# Nanobody designs against a Mycolicibacterium MxaD family protein

Target, an MxaD family protein from Mycolicibacterium (the sequence may be one domain of it): MRLNDPVADIRRSRAIAADPQKIWDVLADFGAISSWADVIDHSCLLDHGAAGGTVGTSRRVQLGRTTLVERITDFDPPHTLAYDVEGLPPLVRRLHNSWTLRPIARGLTEVTLTSAVTVGSNPLQRIAERVFVRVSATRLDRLLACLARELEGHCV

Starting nanobody (VHH), numbered sequentially along the chain: QVQLQESGGGLVQAGGSLRLSCAASGTTSGIEYAGWYRQAPGKERELVAGINSDGYTNYADSVKGRFTISRDNAKNTVYLQMNSLKPEDTAVYYCAVVRPSTSPNGPSKLYWGQGTQVTVSS

The two are predicted to dock like this:
């Protein structure tokens, strides 16, 4: 018997002083995330998507002792880049991350990063989801700050 | 419900200085980004300088080294110090502020001042 598990998500946003295409070019260089995201120790491309498409392209991401694989599920330049995280402990059924770019003004874009997790519906699983959301807020904010620094330059 | 009041514009000779001020009133907590744009006649509005919530600043290449953005959080005011002014700096200068939405899934809101004229004569 299969159950529809609830999805817990967290959404963080930041205004970045760049046009959507400039931000997109950084995000869409999928294997290079460790070059701008200081929380990521190493990254590289692994698999390419089906012929002619980007969906299914994957990258390896190293976070301390943890190695993750992230596989593109949505690729809509310059608006949306989304991917699933693979290699998680079995209790995590799905972790999905989505970047969305919304122009605010010329040279200014709202960048939203959403992380959605599915663990399960029993009480311990719901506690795990709440802990994930709490911990993830800081991580999402750091990723957004790193992206802003990459696009706005490092000025005092 | 943010209201922005700009001041400090005017007429100045080339090589001179001006300091623009933008006082924010209303709900000012959570200001994510503050900056100055300018628009010369017949040109598109361009970002001149900005300062984000981390204090990180950015400048258009044409003003680097001459303009300095700063903010005074106690007064909810953003300043643009403009030194070594050139005739090409002539424009209407607009204060801009971005606040995150208070709604869980709402978009950030951008607020504009009414603009202040800066004219640099040679």

The structures here are predicted, and each effect on binding is a computational call that rests on how a structure prediction model scored the interface; none of it has been measured.

## CDR2 and the end of CDR3

The first design carries three substitutions: N to T at position 52 and T to V at position 57, both in CDR2, and L to I at position 110, near the end of CDR3. Computed effect vs. the running best, which is still the start: negative for binding. In the start, N52 hydrogen-bonds to the target's E152, while T52 only grazes it. V57 makes no more than a glancing contact, as T57 did, and I110 still packs on the target's I104, as L110 did. N58 gains a hydrogen bond to the backbone of A17, but N105 loses its backbone hydrogen bond to R11. The lost polar contacts may explain the drop, though the three changes can't be separated. None is kept.

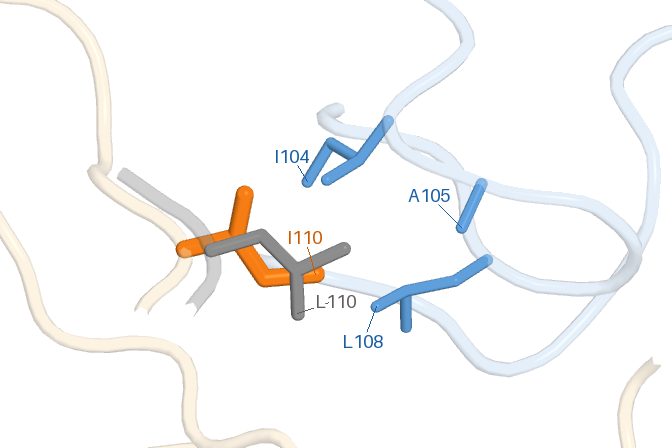
Close-up of L110I, with the old side chain in gray, the new one in orange and the target's I104, A105 and L108 in blue. In every panel, a dashed line is a polar contact in that particular model; the description keeps to bonds found in a majority of the models.

The next design makes one substitution on the start, L to G at position 110. Computed for this change alone: much weaker binding to the target. L110 sits against I104, a greasy residue on one of the target's strands. Glycine has no side chain to put there, and the model no longer finds a placement it trusts. The likely reason is the lost hydrophobic contact, perhaps along with a looser loop. L110 stays.

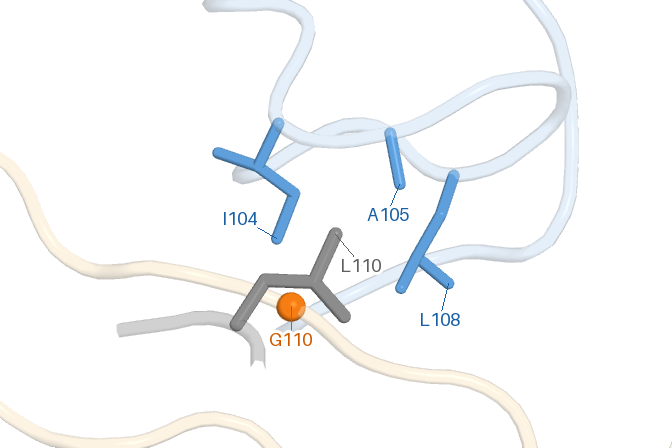
Close-up of L110G, with the target's I104, A105 and L108 drawn.

Another design combines E to Q at position 32 in CDR1, N to V at position 52 in CDR2 and N to D at position 105 in CDR3. This triple variant, set against the running best, is predicted to be a much weaker binder of the target. In the start, E32 packs on the target's R14 and A15 and hydrogen-bonds to the backbone of A15, N52 bonds to E152, and N105 makes a backbone hydrogen bond to R11. The new complex has no reliable placement, so its contacts can't be read. Q32 gives up a negative charge beside R14 and V52 can't hydrogen-bond through its side chain, so both are plausible causes, but neither is tested alone. The start remains the running best.

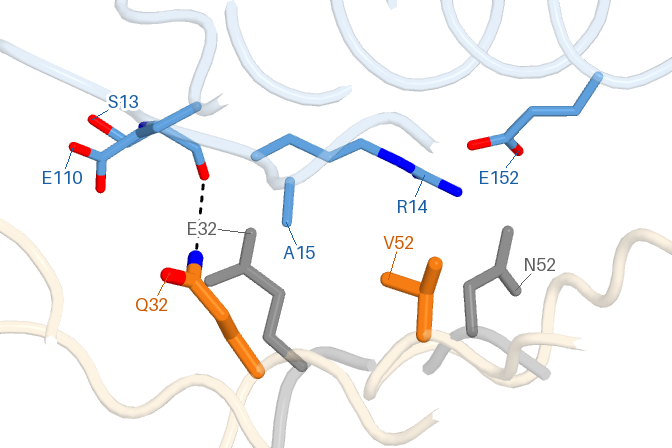
Close-up of E32Q and N52V, with the target's S13, R14, A15, E110 and E152 drawn.

Next come D to N at position 54 in CDR2, with S to D at position 108 and L to V at position 110 in CDR3. Swap in all three and the binder ends up, by prediction, much weaker. D54 forms a salt bridge with the target's R14 in the start. S108 makes backbone hydrogen bonds to R102 and E110, and its side chain bonds to E110 as well. Again the model settles on no dependable pose. One suspect is D108, which would bring a negative charge close to the target's own E110, but the design doesn't isolate it. All three changes are dropped.

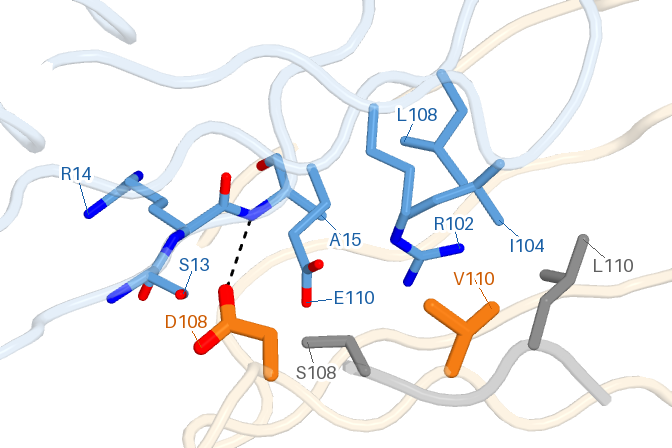
Close-up of S108D and L110V, with the target's S13, R14, A15, R102, I104, L108 and E110 drawn.

## CDR1 position 33 and its surroundings

This design changes one residue in each loop: Y to M at position 33 (CDR1), Y to W at position 56 (CDR2) and S to F at position 108 (CDR3). Computed effect vs. the running best: about flat for binding. M33 packs on the target's A17 and L108, just as Y33 did. W56 loses a hydrogen bond to the backbone of G153 and shifts its packing to A148 and R149. F108 gives up its side-chain bond to E110 but keeps both backbone bonds and now packs on S13, R14, A15 and E110. N58 gains packing on A17, and N105 loses its backbone bond to R11. Gains and losses may simply cancel. The start is still the one to beat.

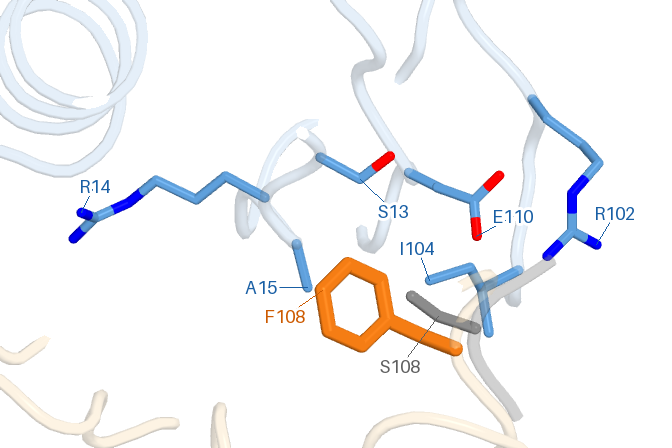
Close-up of S108F, with the target's S13, R14, A15, R102, I104 and E110 drawn.

Position 33 now changes by itself, from Y to F. Computed for this substitution: tighter binding to the target. Y33 packs on A17 and L108, and its hydroxyl has no hydrogen bond in the model. F33 packs on A15 and L108 instead. An aromatic ring without an unpaired polar group plausibly suits this nonpolar patch better. N58 also picks up packing on A17 and E152. One change looks unhelpful: E32 now lies near the target's E110, and both are negative. F33 is carried forward in the new running best.

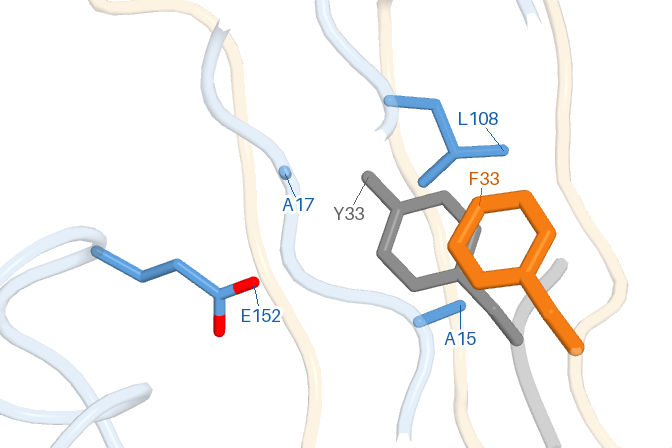
Close-up of Y33F, with the target's A15, A17, L108 and E152 drawn.

On that background, the next design makes F to H at position 33, Y to F at position 56 and N to D at position 105. The triple variant, set against the running best, is predicted to be a much weaker binder of the target. H33 loses the packing on A15 and L108 and merely grazes A17 and E152. F56 stays in contact, on G153, H154 and C155, while D105 has only slight contact around R11. The framework shifts too: Y37 loses its packing on A105 and its hydrogen bond to the backbone of R106, while E46 and L47 take up new contacts with R106 and G107. Histidine is more polar than phenylalanine, which may count against it here, but the blame can't be assigned to one change. F33, Y56 and N105 stay.

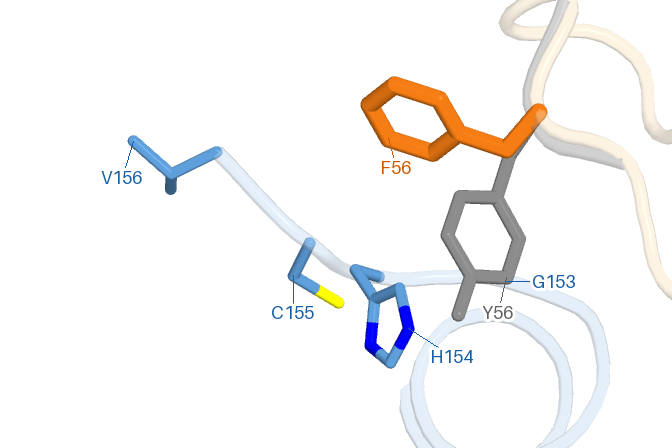
Close-up of Y56F, with the old binder laid onto the new pose and the target's G153, H154, C155 and V156 drawn.

## The rims of CDR3 and CDR2

K to T at position 109, in CDR3, is the only change in this design. Swap it in and the binder ends up, by prediction, about level with the running best. Neither K109 nor T109 has a steady contact with the target, so there is little for the substitution to gain or lose. K109 stays.

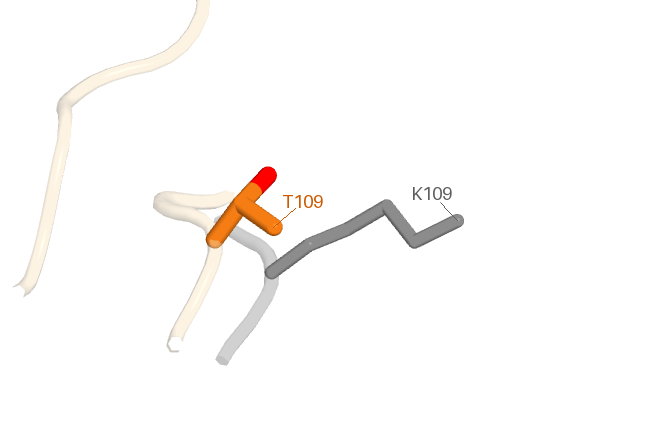
Close-up of K109T, where no target residue is close enough to be drawn.

The next substitution is D to Y at position 54, in CDR2. Computed effect vs. the running best: roughly flat for binding. D54 holds a salt bridge with the target's R14. Y54 replaces it with a hydrogen bond to R14 and packing on R14, A145 and A148. Nearby, T57 gains packing on V156 and N58 loses its packing on E152. The larger aromatic side chain may make up in contact what it gives away in charge. D54 stays.

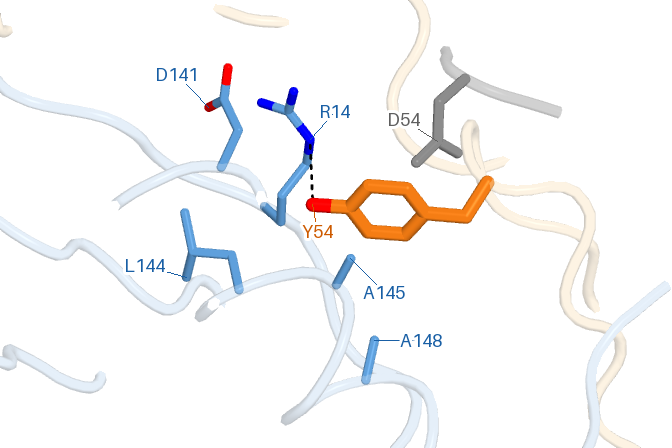
Close-up of D54Y, with the target's R14, D141, L144, A145 and A148 drawn.

One residue along in CDR2, G becomes D at position 55. Computed for this substitution: nearly unaltered binding to the target. Position 55 has no steady target contact before or after. The one recorded difference is that N58 no longer packs on E152, and that seems to cost little. G55 is retained.

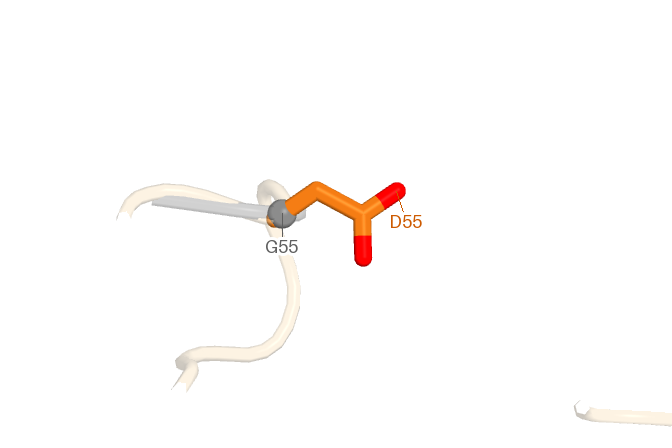
Close-up of G55D, with the old binder laid onto the new pose and no target residue close enough to be drawn.

Three substitutions come together here: D to E at position 54, S to E at position 108 and L to I at position 110. The variant, set against the running best, is predicted to be a weaker binder of the target. E54 keeps the salt bridge with R14, and I110 still packs on I104. E108 keeps a backbone bond to R102, gains one to E110 and packs on I104 and E110, but it also sets its negative charge close to that of E110. That repulsion is a reasonable suspect, though the design doesn't prove it. The running best is unchanged.

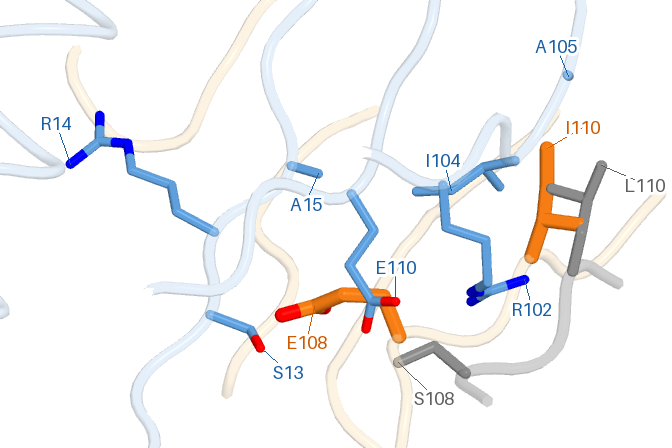
Close-up of S108E and L110I, with the target's S13, R14, A15, R102, I104, A105 and E110 drawn.

## CDR2 position 52 and the middle of CDR3

This design joins N to F at position 52 in CDR2 with P to K at position 100 and N to W at position 105 in CDR3. Swap in all three and the binder ends up, by prediction, stronger. In the running best, N52 only brushes R14 and A15, whereas F52 packs on A15, I16, A17, L108 and E152. K100 hydrogen-bonds to the backbone of S13, where P100 had no steady contact. W105 packs on D9 as well as R11, while N105 reached R11 alone. E32 is no longer close to E110, though Y56 loses its packing on R149 and N58 its packing on E152. The broad new hydrophobic contact at F52 is a likely contributor, but the three gains come as a set. All three join F33 in the new running best.

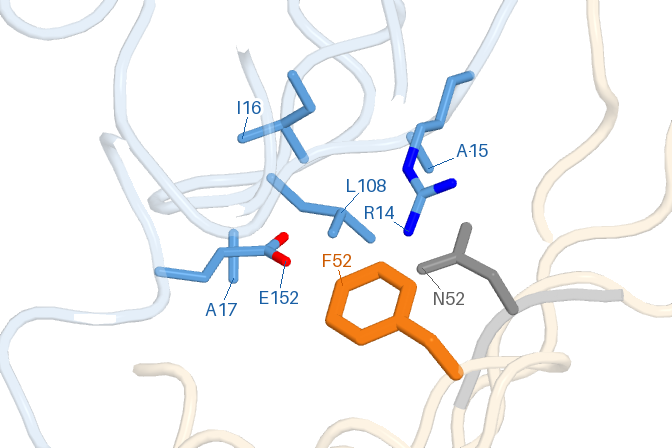
Close-up of N52F, with the target's R14, A15, I16, A17, L108 and E152 drawn.

K to T at position 109 is now tried on this new background. Computed effect vs. the running best: about flat for binding. As before, neither side chain has a steady contact with the target, and the changes elsewhere in CDR3 don't alter that. K109 stays.

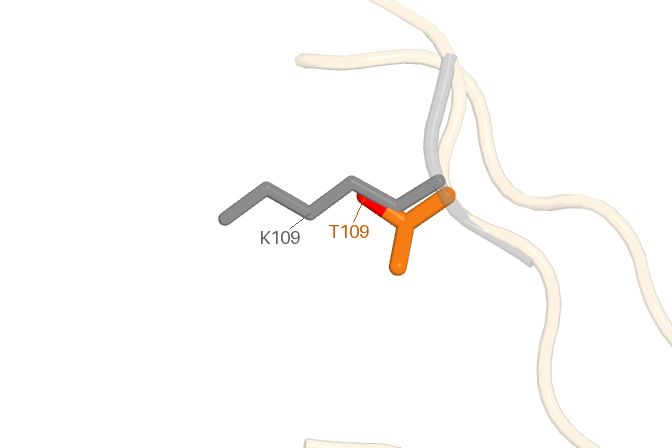
Close-up of K109T on the newer background, where no target residue is close enough to be drawn.

## The edges of CDR1 and CDR2

In CDR1, S becomes D at position 29. Computed for this substitution: all but unaltered binding to the target. Neither residue has a steady target contact, so the added negative charge has no close partner to help or hinder it. S29 is kept.

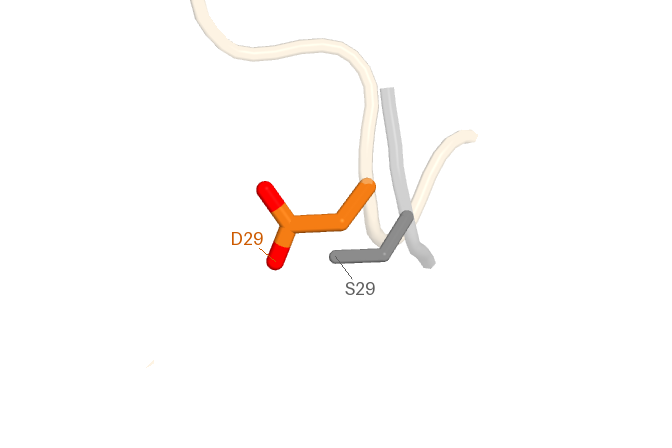
Close-up of S29D, where no target residue is close enough to be drawn.

At position 58 in CDR2, N becomes S. The variant, set against the running best, is predicted to be a roughly equivalent binder of the target. N58 packs on A17, and the smaller S58 barely reaches it. That contact appears to add little now that F52 also covers A17. N58 stays.

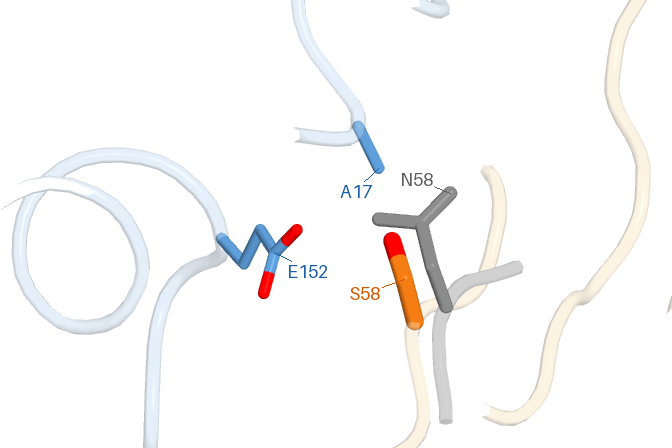
Close-up of N58S, with the target's A17 and E152 drawn.

## The best design and what the target wants

The best design carries F33, F52, K100 and W105, and it is predicted to bind far better than the start: QVQLQESGGGLVQAGGSLRLSCAASGTTSGIEFAGWYRQAPGKERELVAGIFSDGYTNYADSVKGRFTISRDNAKNTVYLQMNSLKPEDTAVYYCAVVRKSTSPWGPSKLYWGQGTQVTVSS

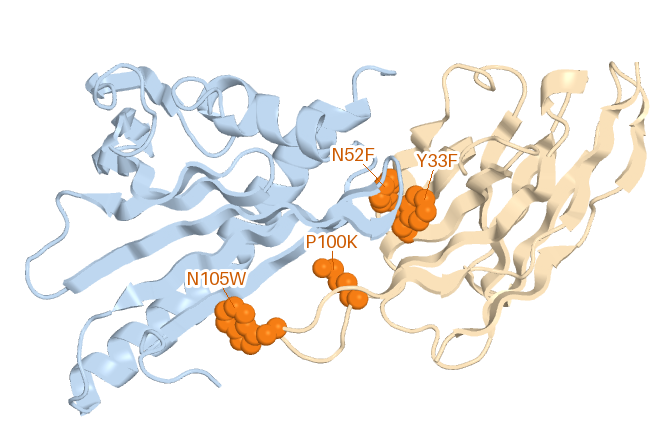
The whole final complex, with the target in pale blue, the binder in pale orange and the side chains that differ from the start as orange spheres.

The predictions favor a binder that covers the nonpolar patch around A15, A17, L108 and I104 and meets the charged residues at its edge. At position 33, F is the best choice seen: it improves on Y by itself, while M and H appear only in mixed designs, level and much weaker respectively. At position 52, a large aromatic side chain looks favorable, though F52 arrived together with K100 and W105, so its own share is unknown.

Position 110 needs a hydrophobic side chain against I104. G alone is very costly, and L is the safest choice, since I and V appear only in weaker combinations. At position 108, S bonds well with E110. D and E are best avoided beside that acidic residue, although neither is tested alone, and F is tolerated in a mixed design.

Position 54 can meet R14 through the charge of D or the ring of Y with similar predicted results. E32 is worth keeping for its bond to the backbone of A15, with the caution that Q was only tried in company. At position 105, W fits beside D9 and R11 in the best design, while D appears only in two much weaker combinations. Positions 29, 55 and 109 lack steady contacts, and the single changes tried there make little predicted difference, so effort is better spent on the residues that face the patch.